Student: The target is a winged helix-turn-helix domain-containing protein from Serratia marcescens.

Its sequence is: MKYIIDLCVIYDANACRLQLIDNDESSIRISNPASRLLIEMLTHPNIPLKREVLIKKVWEEYGFSGSSISLNVAVSEIRKAFKLLGRETSPIKTLAKVGFCFTAMIDIYPSPQATVNETPLIPPQCRFRLSRRLPNHITRRRRNR

The starting minibinder is: QEPSEETEKEVRELLKKNLKEIKKALEKLKKRIEKSGKNSKQAQEIIEIYQRKIERYEERLKQ

This is the structural model for those sequences.
């Protein structure tokens, strides 16, 4: 599944890669926690997302320990990826003492033929608590935040 | 059964707003492609999808 962001950037959720729509030759890979965070934001755009909710959905529901530090690192990784693609202003806005908001126009690509007015769909794998392969940096130990 | 006048009015306003945003974003994409000189198959397909989306919105607004 691929997401179109502001008719500018494509996110390939299966490959965990961001690229410009008009540049097939260069893409930026993000980590699995950053990918889960980005998907959560892409499926709930333009609304405030509380830190506790993001930590629960991105880490705890997958069987990992999460923290504000883990969340901040993932947010920073996503922001860096957008900056490397040439976007000086990240679509992730910080809401002081609340959390974050992903402010963008978002669509799914390729669009199913029968779907005209569907909202972006959450990938089917969002329920998996274990990937068959996790990067060592995320660690398989539950104590890693 | 039939939507109320208020509901139909709300739907039309949402369509107008979405149409304006899509047109603005599509023009930005076209300008970026023109400057870069890169015109990938992916970019062409996306432009066509959104052009057809614009046409459908405009047709609905003519009712």
């Amino acid at each position: 599944m691929k997401y179109i962001i502001d008719l500018c950037v494509i996110y390939d959720a299966n490959a965990c890669r961001l690229q410009l729509i008009d540049n097939d030759e260069s893409s930026i890979r993000i980590s699995n926690p950053a990918s889960r965070l980005l998907i959560e934001m892409l499926t709930h755009p333009n609304i405030p997302l509380k830190r506790e909710v993001l930590i629960k959905k991105v880490w705890e529901e997958y069987g990992f320990s999460g923290s504000s530090i883990s969340l901040n690192v993932a947010v920073s990784e996503i922001r860096k990826a957008f900056k490397l693609l040439g976007r000086e202003t990240s679509p992730i806005k910080t809401l002081a003492k609340v959390g974050f908001c992903f402010t963008a126009m978002i669509d799914i690509y390729p669009s199913p033929q029968a779907t005209v007015n569907e909202t972006p769909l959450i990938p089917p794998q969002c329920r998996f608590r274990l990937s068959r392969r996790l990067p060592n940096h995320i660690t398989r130990r539950r104590r890693n935040r | 059964q039939e939507p109320s006048e208020e509901t139909e009015k709300e739907v039309r306003e949402l369509l107008k707003k979405n149409l304006k945003e899509i047109k603005k974003a599509l023009e930005k994409l076209k300008k970026r492609i023109e400057k870069s000189g890169k015109n990938s198959k992916q970019a062409q397909e996306i432009i066509e999808i959104y052009q057809r989306k614009i046409e459908r919105y405009e047709e609905r607004l003519k009712q």

All structures and effects on binding discussed here are computed, not measured.

What does E21H+I22L+K53Y+R60V do, with two changes in each of the binder's helices 1 and 2?

Tutor: Predicted affinity falls, so the starting design remains the incumbent, our best so far. There, binder K53 forms a salt bridge with target D107, I22 grazes target L7 and M105, and E21 and R60 have no lasting contacts. The variant cannot be placed reliably on the target. Losing the charge pair may contribute, but the four changes cannot be judged separately.

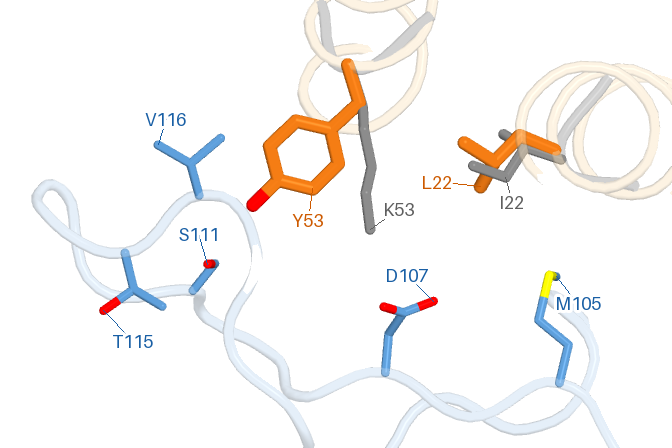
K53Y and I22L are overlaid on the earlier pose near target M105 and D107, with old side chains gray, new ones orange and target residues blue. These views use one predicted model apiece and draw its polar contacts as dashes; the text counts only contacts that most of the models share.

Student: What about I49M, in helix 2?

Tutor: The calculation favors it, and M49 is carried forward. Isoleucine rests against target Y109, whereas methionine lies against target D107 and S111. Binder I22 also settles onto target M105. The longer, unbranched side chain probably reaches surface that isoleucine cannot.

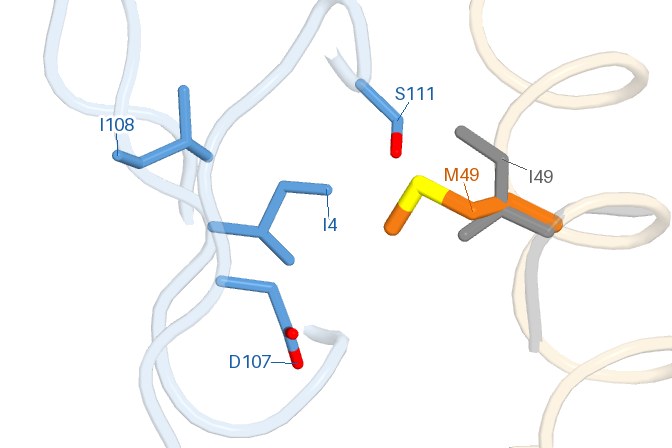
I49M is shown near target I4, D107 and S111, with the old binder overlaid on the new pose.

Student: How does K38A fare, in the loop between the helices?

Tutor: Predicted affinity is about the same, and the incumbent keeps K38. Lysine forms a salt bridge with target E25, while alanine only brushes target D22. That bridge seems to add little, as is common when water competes for the charges.

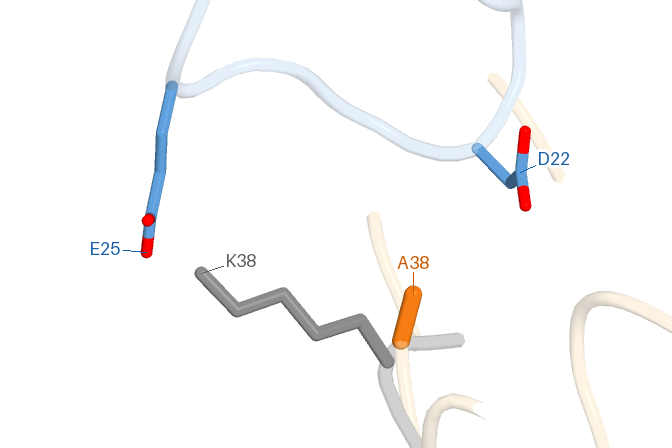
K38A is shown with target D22 and E25.

Student: And M49V, back in helix 2?

Tutor: Predicted affinity falls, so methionine stays. Valine gives up the packing against target D107 and S111 and finds no stable replacement, which supports the idea that this position needs reach.

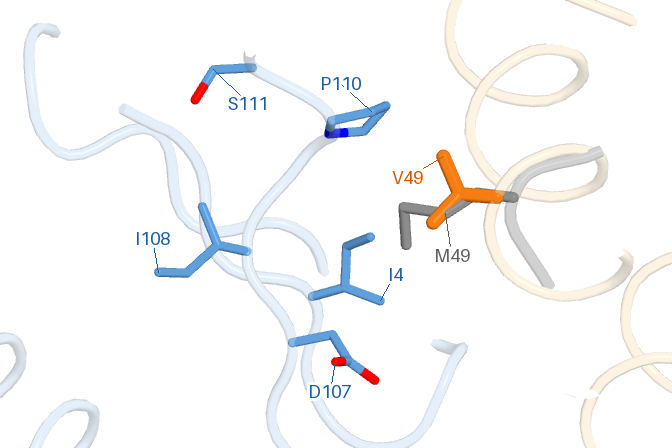
M49V appears beside target I4, D107 and S111.

Student: What happens with R56Y, farther along that helix?

Tutor: The calculation has no clear preference, and R56 remains. Arginine has no persistent partner in this pose, while tyrosine leans on target V116. An added contact does not necessarily improve a design.

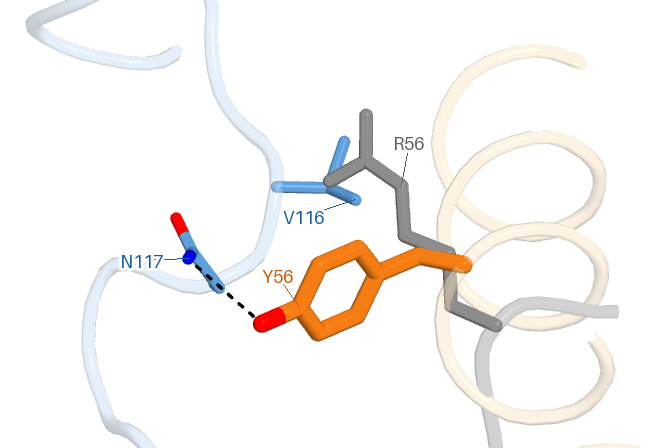
R56Y is drawn with target V116 and N117.

Student: What does L26Q do in helix 1?

Tutor: It is disfavored by the calculation and dropped. Leucine sits against target L7, but glutamine hardly reaches it, and the binder shifts. A polar amide is probably a poor partner for that hydrocarbon side chain.

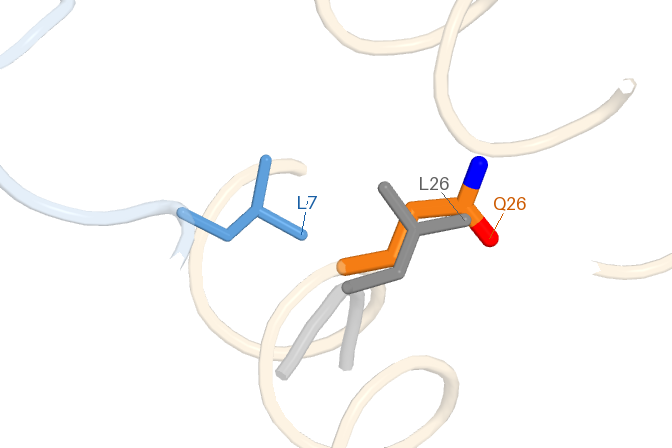
L26Q is shown next to target L7.

Student: And L29R, about a turn along?

Tutor: Predicted affinity falls sharply, so L29 stays. Leucine packs against target I21. Arginine touches target L7 and C8 as well as I21, while binder K38 loses its bridge to target E25. The likely cost is putting a charge into a nonpolar patch, since K38A suggests that the bridge alone matters little.

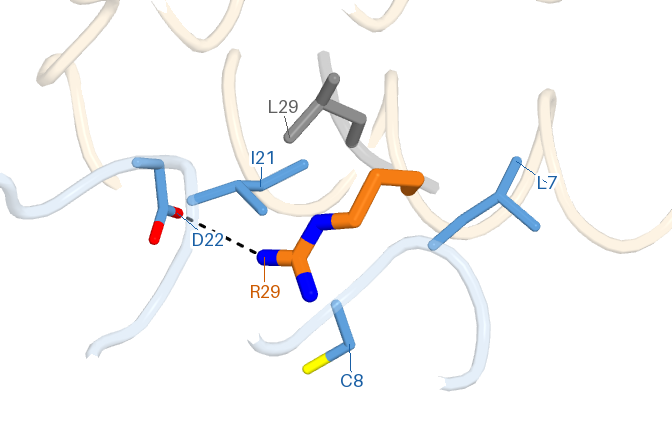
L29R appears among target L7, C8, I21 and D22.

Student: How about N18E, earlier in helix 1?

Tutor: Predicted affinity rises, and E18 joins M49 in the incumbent. Asparagine skims target L121, whereas glutamate has no steady partner, and the pose shifts. These contacts do not explain the gain.

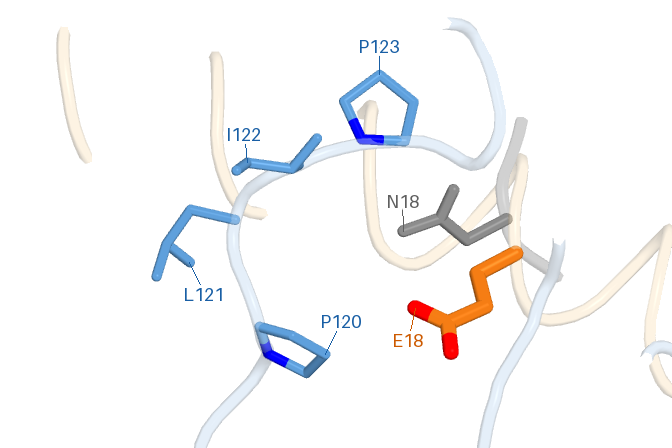
N18E is drawn with target P120, L121, I122 and P123.

Student: What does E2N do, in the loop at the binder's N terminus?

Tutor: It leaves predicted affinity essentially unchanged and is not kept. The pose moves, but neither side chain holds a contact with the target.

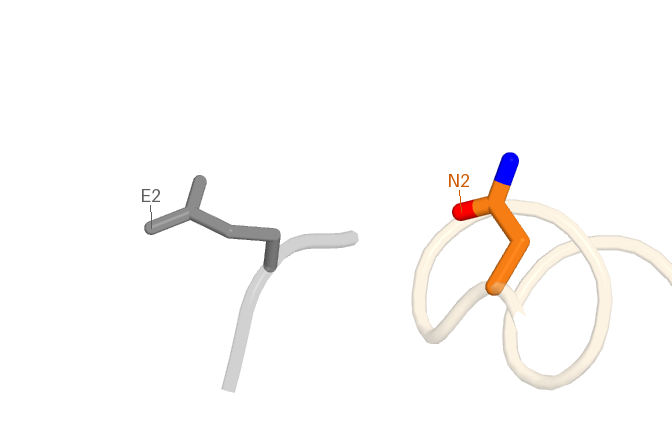
E2N is shown with the old binder overlaid on the new pose and no target residue close enough to draw.

Student: And E6Y, near the start of helix 1?

Tutor: The calculation rates it level with the incumbent, so E6 stays. Glutamate has no regular contact, and tyrosine just grazes target C126 in a shifted pose, probably too lightly to matter.

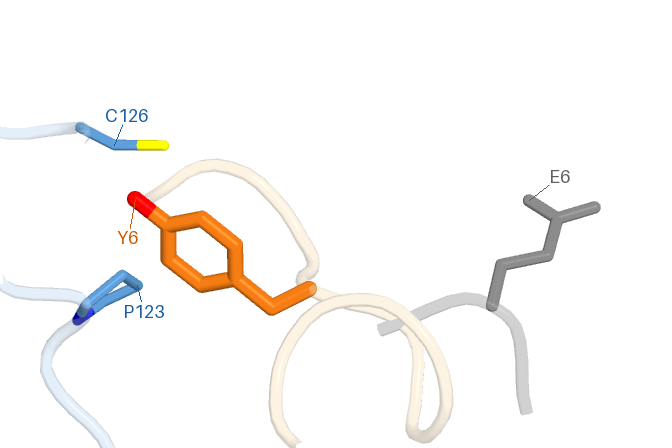
E6Y appears near target P123 and C126, with the old binder overlaid on the new pose.

Student: What about K38Y, in the connecting loop?

Tutor: Predicted affinity falls, and lysine is retained. Tyrosine trades the salt bridge with target E25 for packing against target D22, and the binder shifts. Alanine loses the same bridge without penalty, so accommodating the bulky ring is the likelier problem.

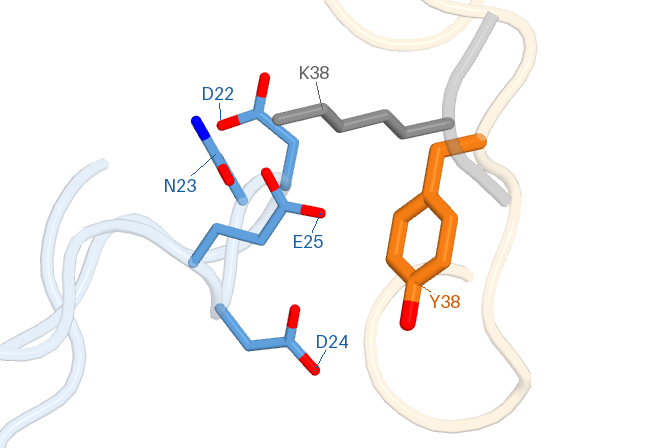
K38Y is shown beside target D22, N23, D24 and E25.

Student: What if M49I restores the original residue in helix 2?

Tutor: The calculation disfavors the reversal, so M49 stays. In the incumbent's present pose, methionine lies against target I4. Isoleucine returns to target Y109, and binder Y50 also loses its packing with target I4. Methionine outperforms both isoleucine and valine, suggesting that a flexible chain fits better than one branched near the backbone.

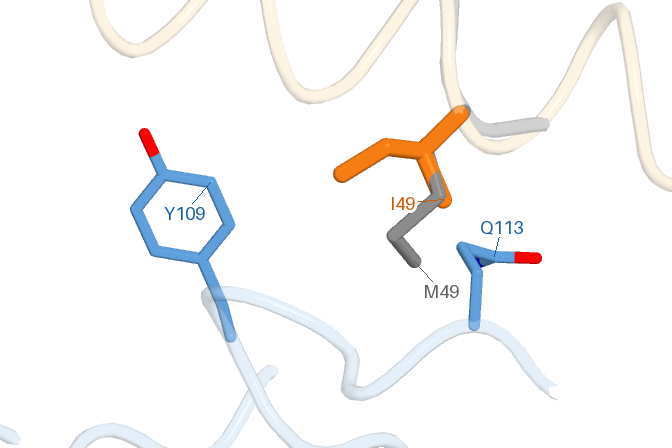
M49I is drawn with target Y109 and Q113, with the old binder overlaid on the new pose.

Student: How does L29R+K38R+A43L+Y50N fare, spanning both helices and the loop?

Tutor: Predicted affinity falls steeply, and none of it is kept. In the incumbent, L29 meets target I21 and D22, K38 pairs with target E25, and A43 brushes target I21. Binder Y50 packs against target I4, L7 and D107, and hydrogen bonds to that aspartate. The variant adopts a different pose, with no stable contact from any new residue. L29R is harmful alone and is a plausible contributor, but the others' shares are unknown.

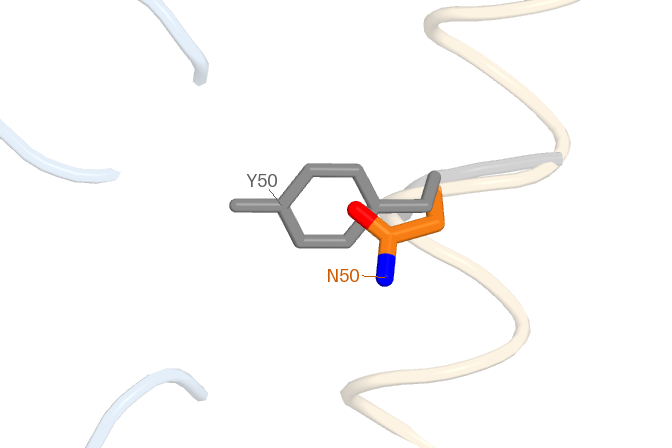
Y50N is shown with the old binder overlaid on the new pose and no target residue within drawing range.

Student: What does L29I do in helix 1?

Tutor: It is disfavored by the calculation, and leucine stays. Packing against target I21 and D22 gives way to glancing contact with those residues and target L7. The pose shifts, and binder L26 loses its hold on target L7. Since isoleucine is also hydrophobic, shape appears to matter here along with chemistry.

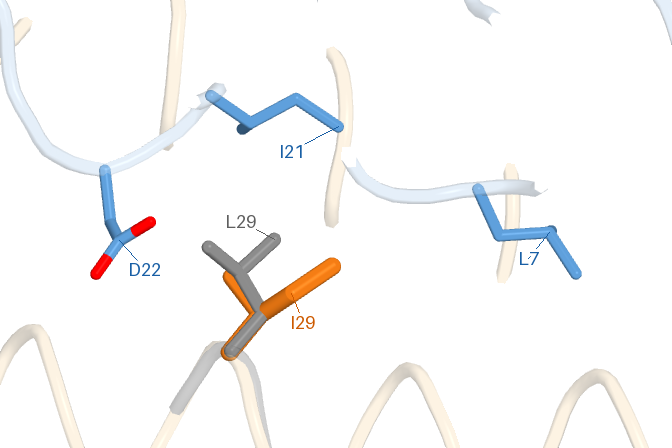
L29I appears near target L7, I21 and D22, with the old binder overlaid on the new pose.

Student: And I22N+R32K+S40G+Q42I, with two changes in helix 1, one in the loop and one in helix 2?

Tutor: The calculation strongly disfavors this variant, so the incumbent stands. Beforehand, I22 rests on target M105, R32 forms a salt bridge with target D22, and S40 skims target I21 and D24. Binder Q42 hydrogen bonds to target K2 and lies against target I10 and Y109. Afterward, no dependable pose emerges. A polar residue at 22 or a looser loop could hurt, but neither is tested alone.

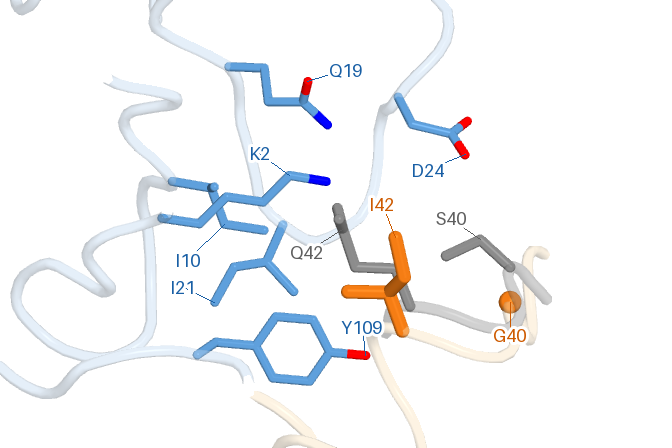
Q42I and S40G are shown with target K2, I10, I21, D24 and Y109.

Student: What happens with Y50R, in helix 2?

Tutor: There is a large fall in predicted affinity, and Y50 stays. Arginine keeps contact with target L7, adds target M105 and replaces the hydrogen bond to target D107 with a salt bridge. However, it leaves target I4, the pose shifts, and binder L29 comes off target D22. A charge pair apparently cannot replace a ring that covers nonpolar surface while offering a hydroxyl.

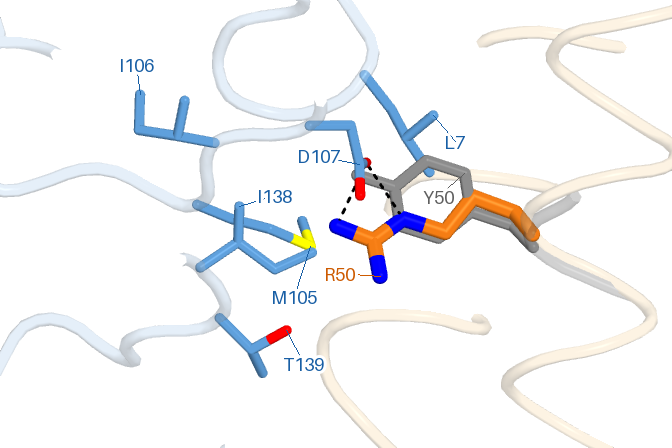
Y50R is drawn near target L7, M105 and D107, with the old binder overlaid on the new pose.

Student: How about I33H, late in helix 1?

Tutor: Predicted affinity falls, so isoleucine remains. It packs against target D22, which histidine scarcely touches. The binder shifts, and its K38 separates from target E25. The more polar, flat ring may fit this edge less well.

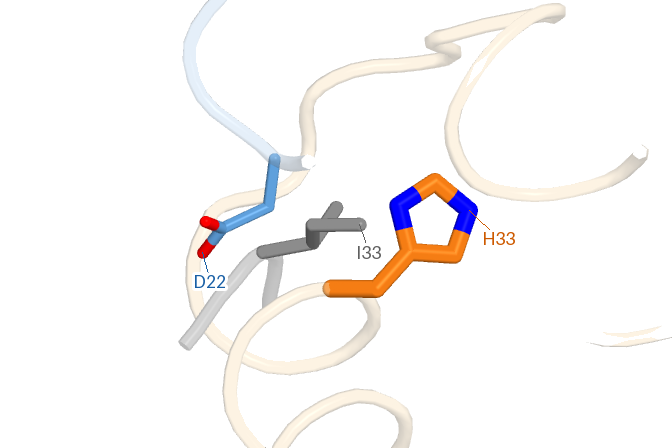
I33H is shown beside target D22.

Student: What does I22M+A25L+Q42L+E45D do, with two changes in each helix?

Tutor: Predicted affinity rises, and all four enter the incumbent. M22 keeps the contact with target M105. Where alanine meets only target L7, L25 also reaches target D6 and M105. L42 gives up the hydrogen bond to target K2 but stays against target I10 and Y109. D45 preserves the hydrogen bond to target Y109 and adds packing there.

As the pose shifts, binder L29 leaves target D22, and binder E21 meets target M105 while approaching the like charge of target D6. Better nonpolar coverage plausibly outweighs the costs, but no single change can take the credit.

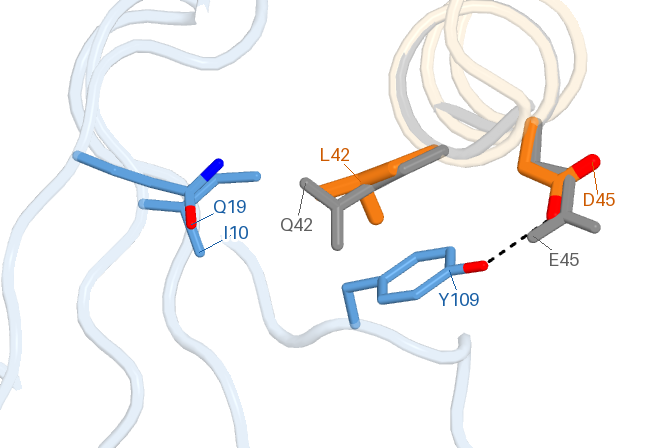
Q42L and E45D appear with target I10, Q19 and Y109, with the old binder overlaid on the new pose.

Student: And E2D, in the N-terminal loop?

Tutor: Predicted affinity holds steady, and E2 is retained. The pose shifts, but neither acid makes a lasting contact. As with E2N, the position seems to lie outside the interface.

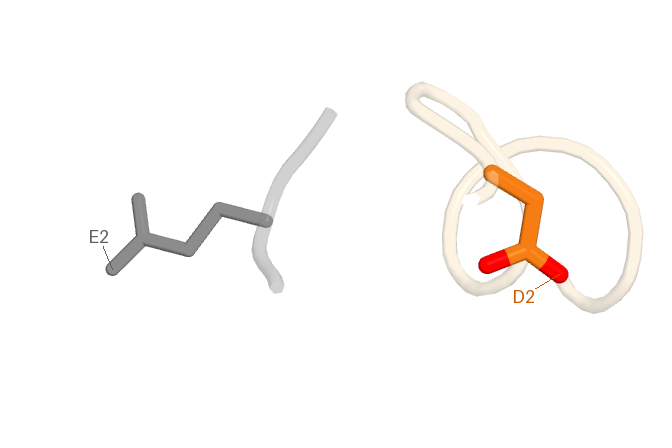
E2D is shown with the old binder overlaid on the new pose and no target residue near enough to include.

Student: Which design is best overall?

Tutor: The incumbent carrying N18E+I22M+A25L+Q42L+E45D+I49M. The calculation favors it by a wide margin over the start, and its interface is predicted with confidence.

Its sequence is: QEPSEETEKEVRELLKKELKEMKKLLEKLKKRIEKSGKNSKLAQDIIEMYQRKIERYEERLKQ

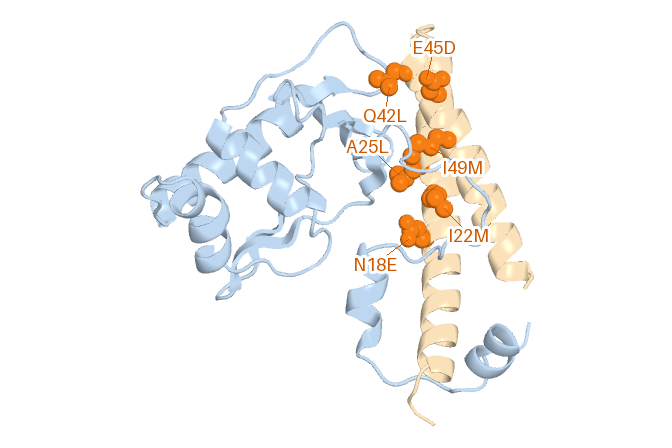
The whole final complex shows the target in pale blue, the binder in pale orange and side chains that differ from the start as orange spheres.

Student: What does this target want from a binder?

Tutor: The predictions favor well-fitted nonpolar side chains over target I4, L7, I10, I21, M105 and Y109. The clearest single-change evidence supports binder leucines at 26 and 29, against target L7 and I21 respectively, and isoleucine at 33. In helix 2, it supports a long, flexible methionine at 49, reaching target I4, D107 and S111, and tyrosine at 50, covering target L7 while hydrogen bonding to target D107.

Binder M22, L25, L42 and D45 are favored as a group. Binder E18 is favored too and ends up against target M105, though its original gain is unexplained. Binder I46 sits amid the nonpolar patch but is never varied. Around that patch, binder R32, K38 and K53 pair with target D22, E25 and D107, respectively. The K38 bridge appears dispensable, and the other two are not tested alone.

The predictions argue against arginine at binder positions 29 or 50 most strongly, and also against glutamine at 26, histidine at 33, a bulky ring at 38, and branching near the backbone at 29 or 49.